# Design review: an antibody Fv against a CopC domain-containing protein

The target was a CopC domain-containing protein.

Target sequence: MLRMLGLSATLSGAVVAQACAAPALVHSDPAPGARVAAGNVAVKLTFDTVIDPFRARLLLLGPSGVPQLLPASPIDDEQQSIATSVALTPGHYVLHWRMRARTGDPVQGTLPFDVGAPAAPVAAR

Starting Fv, numbered sequentially along each chain: VH: QVQLVQSGAEVKKPGASVKVSCKGSGYTFTYYSLHWVRQAPGQRLEWIGEIELHENEIKYNQKFKGRVTLTVDISASTAYMELSSLRSEDTAVYYCARNEDGPSLEIWGQGTLVTVSS VL: DVVMTQSPLSLPVTPGEPASISCRSSQSLLHSNGLYLFNWYLQKPGQSPQLLIYGVSYLVSGVPDRFSGSGSGTDFTLKISRVEAEDVGVYYCMQTVQTPYTFGQGTKVEIK

Folding the sequences together gives this model.
């Protein structure tokens, strides 16, 4: 079953395009509430439709209390994902994201995650 | 329908101040930054500054810092630009413009002519 | 400040002919996110500026496909494949990589 917002793209493709369905977040890495190692933390947000990387906003709030604007980089996956990376120390973080398709209103949400101790080198088996 | 509607033209003497308003409608006012840009007669567009409503952060072009103040009334969906110590070279059309969440200025007000003459 | 330099500053055209406008920046407009933060605007006579192209080559919805943008680094070009009477006005390039955001001098396109 397609998880489109109640629209069948195959049979109703002649419908007026003035109101595109708002993008929905379908996957994140880290997952909401996940714990990751300190250091360079990679973040990926994946949506159910094509998004506009020139109109994305990623705002990180962490232990310092000072918001940090992160660059949003498109990923070569049919333009449905954006990524960023940031060096983080241990603590609790919330990424406030805002996103839009090429047309229509933006959507926004949060991605909470925790940062723990730096990863130790993996021992050889 | 997304709109930015600005206050009417102003005539001022040198040394006075002017306050231009910009009312947004048809969108969630706090989702976007508002920018101010001016255009003197026959001159290029010149960026004055921006106010980011979500972060409540203001950035000024240093050329105008000290003379320009950007403010907002969120309940009225209205932004203001006040320029003080006016000079004849401040005669220009002043625009407000809304960015998307990136830096492009997609929506523009109609412009406000400010004339500074003695 | 990043200096934006357009050429030509005046461009008389005949309807149906192509037109090309160049913009050069004093430094690279490549942002750390891998995107070029470069826009084209048109200001028609008596009107506010209108955004035509963002991100070098992305046409705003409703802009005719006779308009195209290209470029990288410090060199950017706006092309109109077949100029129409409604295309007259002043074209401005703009960078938004760093504050203060800056515009080119403008290119006045008019029917000759």

All structures and changes in binding described here came from computation, not experiment.

## 1. Heavy His54Ile

Heavy His54, in CDR-H2, rested against target Leu59. With isoleucine in its place, the modelled interface improved, and the mutation was kept. Ile54 still met target Leu59 and also reached Pro67 and Leu69, a nonpolar patch that probably suited a branched hydrocarbon better than a polar ring.

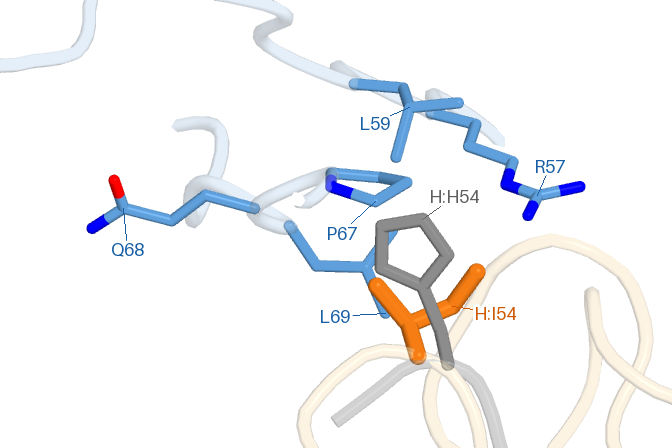
Heavy His54Ile near target Leu59, Pro67 and Leu69, with the old binder overlaid on the new pose, the old side chain gray, the new one orange and target residues blue. Each close-up shows one of several predicted models, with close polar atoms joined by dashes; a bond that most other predictions lack is treated as absent in the text.

## 2. Heavy Glu55Ile

The neighboring heavy Glu55, then touching target Gln68, also became isoleucine. This design ranked far higher and became the best so far. Ile55 lay against target Pro67 and Leu69, while heavy Ile54 gave up its Pro67 contact. Replacing a charge with hydrocarbon beside this patch likely explained the gain.

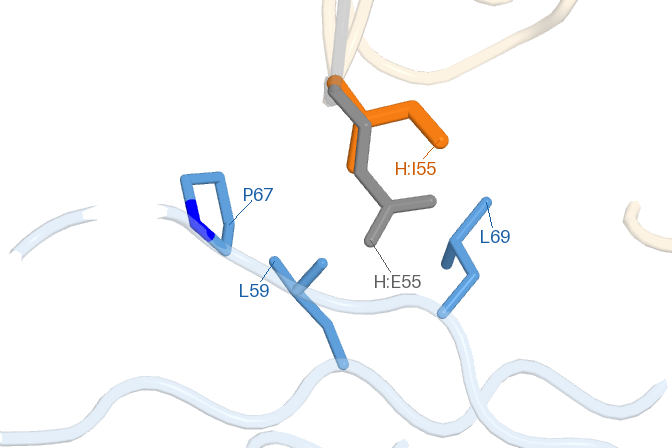
Heavy Glu55Ile near target Leu59, Pro67 and Leu69, with the old binder overlaid on the new pose.

## 3. Light Tyr54Lys

Light Tyr54, a framework residue, hydrogen-bonded to target Asp52 and nestled against Asp52, Phe54 and Arg55. Lysine here ranked far worse and was dropped. No reliable pose emerged, so its contacts were unknown. Lysine could in principle pair with an aspartate, but that apparently did not make up for losing tyrosine.

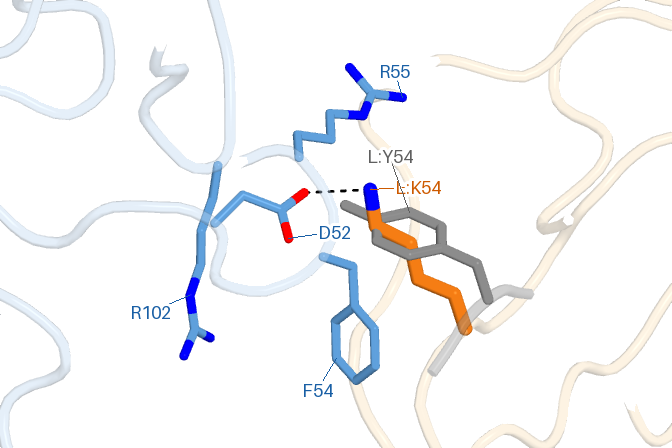
Light Tyr54Lys with target Asp52, Phe54 and Arg55.

## 4. Light Tyr54Gln

Glutamine, neutral and able to form hydrogen bonds, next replaced the same tyrosine beside target Asp52, Phe54 and Arg55. The design ranked far below the best so far and was set aside. It could not be placed with confidence, but the result suggested that a polar group alone was insufficient.

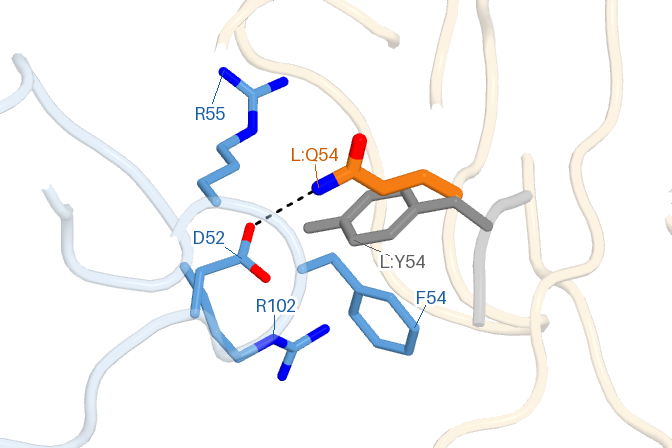
Light Tyr54Gln with target Asp52, Phe54 and Arg55.

## 5. Light Gly55Ser

Light Gly55, in CDR-L2, only grazed target Phe54. When it became serine, the modelled interface deteriorated sharply, so glycine stayed. Ser55 pressed against target Phe54, and heavy Tyr32 gained contact with target Arg98. However, light Tyr58 left target Phe54, light Asn33 lost its backbone hydrogen bond to target Ser73, and heavy Glu100 lost its packing against target Arg100. Even this small side chain may have crowded the site.

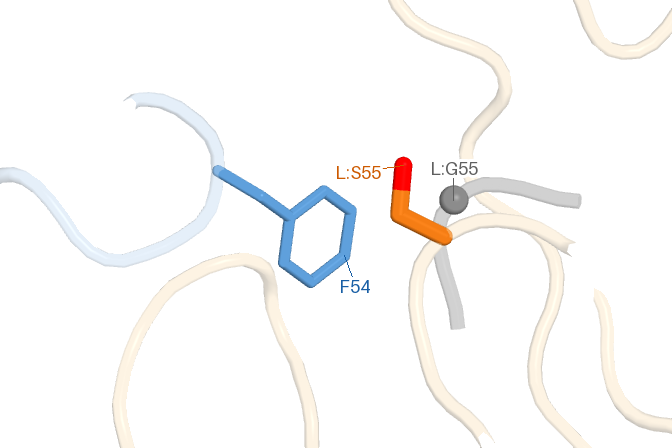
Light Gly55Ser beside target Phe54.

## 6. Heavy Glu106Phe

Heavy Glu106, in CDR-H3, formed a salt bridge with target Arg55. Phenylalanine in its place ranked higher and was carried forward with the two isoleucines. The ring lay against target Arg55, and heavy Glu100 took over the salt bridge, also trading its packing against target Arg100 for a backbone hydrogen bond. Heavy Tyr32 gained contact with target Arg98. The likely benefit was that target Arg55 acquired an aromatic neighbor while still having a charged partner.

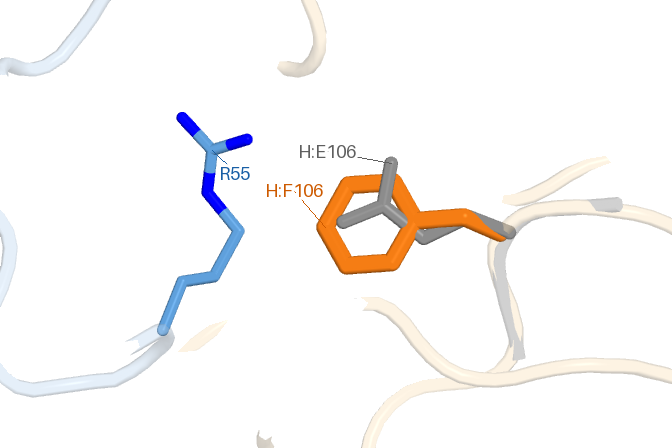
Heavy Glu106Phe beside target Arg55.

## 7. Light Tyr58Trp

Light Tyr58, in CDR-L2, touched target Asp52, Phe54 and Arg102. Enlarging it to tryptophan left the ranking about the same, and tyrosine was retained. Trp58 kept those contacts and added target Pro53, while heavy Asp101 lost its packing against target Ala56. The two changes may have offset each other.

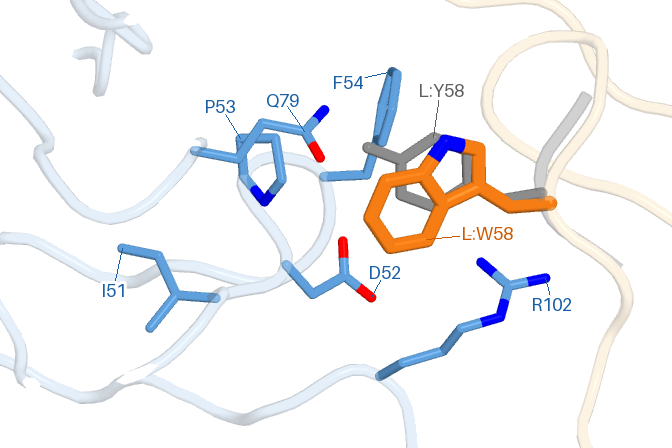
Light Tyr58Trp among target Asp52, Pro53, Phe54 and Arg102.

## 8. Light Tyr54Asp

In the best design so far, light Tyr54 now hydrogen-bonded to both target Asp52 and Arg55, and still touched Phe54. Mutation to aspartate ranked far lower and was rejected. There was no dependable pose to inspect, though losing the ring and placing a negative charge near target Asp52 were plausible costs.

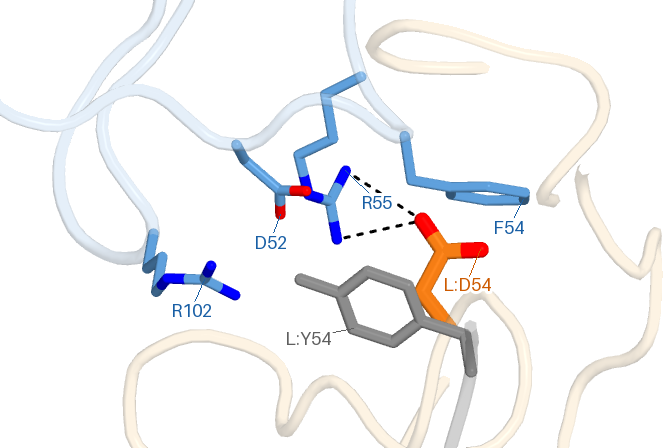
Light Tyr54Asp with target Asp52, Phe54 and Arg55.

## 9. Light Tyr54Trp

Tryptophan offered a different aromatic ring where light Tyr54 met target Asp52, Phe54 and Arg55. It ranked far worse and was not kept. Its pose was uncertain too. Aromatic character alone seemed insufficient, perhaps because the larger ring did not fit or could not replace the hydroxyl.

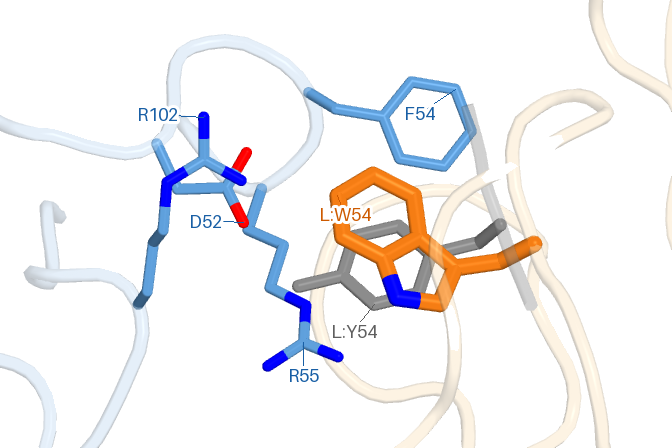
Light Tyr54Trp with target Asp52, Phe54 and Arg55.

## 10. Heavy Gly102Val

Valine replaced heavy Gly102, a CDR-H3 residue that just brushed target Phe54. The modelled interface deteriorated greatly, and glycine remained. Val102 packed against target Phe54 and made a hydrogen bond between their backbones. Heavy Glu52 gained a salt bridge to target Arg57, and heavy Glu100 gained packing against target Arg55.

Against that, backbone hydrogen bonds were lost from heavy Glu100 to target Arg100 and from heavy Asp101 to target Ala56, as was the packing of heavy Tyr31 against target Arg98. Valine probably distorted a loop that relied on glycine's small size or backbone freedom.

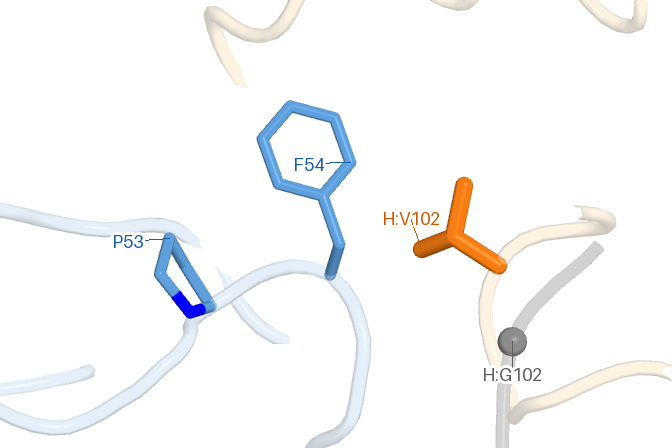
Heavy Gly102Val beside target Pro53 and Phe54.

## 11. Heavy Glu52Phe

Heavy Glu52, in CDR-H2, lay against target Leu69. The phenylalanine design ranked about level with the best so far and was not adopted. Its ring only skimmed that leucine. Heavy Ile54 shifted from target Leu69 to Pro67, and light Tyr58 gained a hydrogen bond to target Gln79. Heavy Tyr31 lost its packing against target Arg98, and heavy Asp101 its backbone bond to target Ala56. Contacts seemed to be redistributed without net benefit.

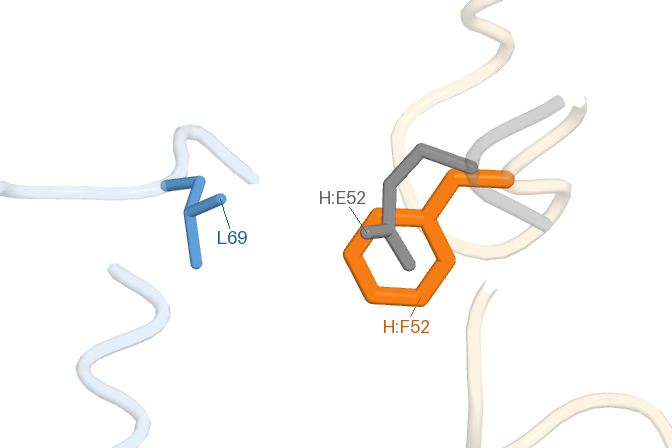
Heavy Glu52Phe beside target Leu69.

## 12. Light Tyr58Val

Light Tyr58, in contact with target Asp52, Phe54 and Arg102, was cut down to valine. The ranking hardly moved, and tyrosine stayed. Val58 touched only target Phe54. Tyrosine, tryptophan and valine all shared that contact, suggesting that the others contributed little.

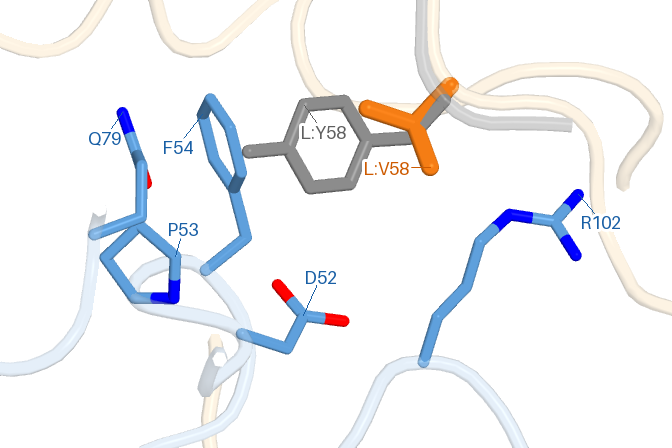
Light Tyr58Val with target Asp52, Phe54 and Arg102.

## 13. Light Asn33Ser

Light Asn33, in CDR-L1, hydrogen-bonded to the backbone of target Ala72, touched target Ser73 and bonded to it through its own backbone. Serine ranked about the same and was not carried forward. Only the backbone bond to target Ser73 survived, so the asparagine side chain appeared dispensable.

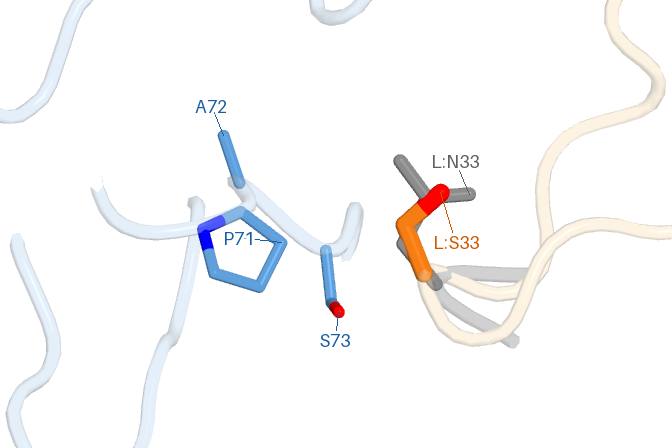
Light Asn33Ser beside target Pro71, Ala72 and Ser73.

## 14. Light Tyr54Leu

Leucine put a purely nonpolar side chain where light Tyr54 bonded to target Asp52 and Arg55 and touched Phe54. The design ranked lower and was dropped. Leu54 held only the target Phe54 contact. Light Tyr58 also lost target Asp52, and heavy Asp101 its packing against target Ala56. The remaining nonpolar contact may explain why leucine cost less than the other replacements.

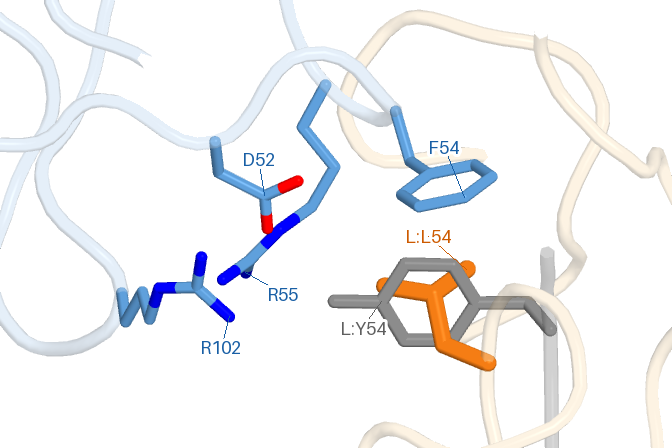
Light Tyr54Leu with target Asp52, Phe54 and Arg55.

## 15. Light Tyr54Lys

Lysine again replaced light Tyr54, this time with heavy Phe106 present and the tyrosine bonded to both target Asp52 and Arg55. Once more it ranked far worse and was discarded. No trustworthy pose was available to explain the loss, but the altered CDR-H3 had not made lysine tolerable.

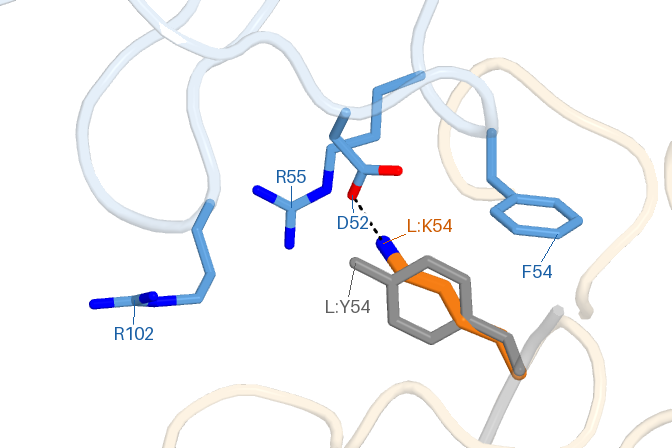
Light Tyr54Lys with target Asp52, Phe54, Arg55 and Arg102.

## What the predictions favored

Design 6, carrying heavy His54Ile, Glu55Ile and Glu106Phe, was the best overall. It ranked far above the start, and its interface was predicted with confidence.

Final sequence: VH: QVQLVQSGAEVKKPGASVKVSCKGSGYTFTYYSLHWVRQAPGQRLEWIGEIELIINEIKYNQKFKGRVTLTVDISASTAYMELSSLRSEDTAVYYCARNEDGPSLFIWGQGTLVTVSS VL: DVVMTQSPLSLPVTPGEPASISCRSSQSLLHSNGLYLFNWYLQKPGQSPQLLIYGVSYLVSGVPDRFSGSGSGTDFTLKISRVEAEDVGVYYCMQTVQTPYTFGQGTKVEIK

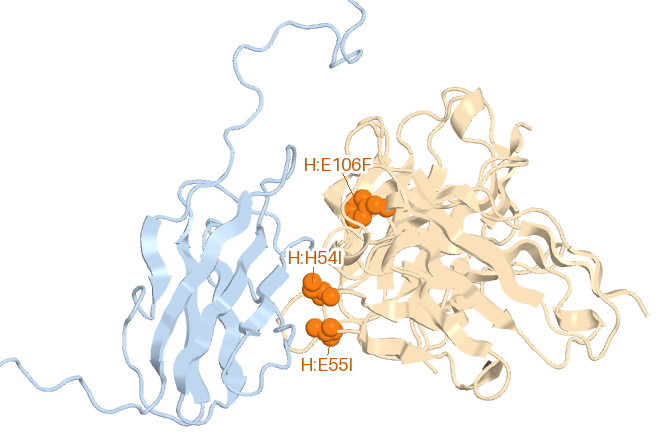
The final complex, with the target pale blue, the binder pale orange and side chains that differ from the start as orange spheres.

The predictions favored nonpolar side chains at heavy 54 and 55, covering target Leu59, Pro67 and Leu69. They also preferred phenylalanine to glutamate at heavy 106, with heavy Glu100 supplying the charge for target Arg55. Heavy Asp101 formed salt bridges with target Arg98 and Arg100, and light Leu35 and Leu37 touched target Phe54, though none of these was mutated to test its importance.

Light 54 called for tyrosine, which combined packing with hydrogen bonds to target Asp52 and Arg55; every replacement tried ranked lower. Glycine was favored at light 55 and heavy 102, where added side chains reached target Phe54 but cost contacts elsewhere. Light 33, light 58 and heavy 52 tolerated the mutations tried without gaining from them. The predictions argued most strongly against replacing light Tyr54 or adding bulk at either glycine.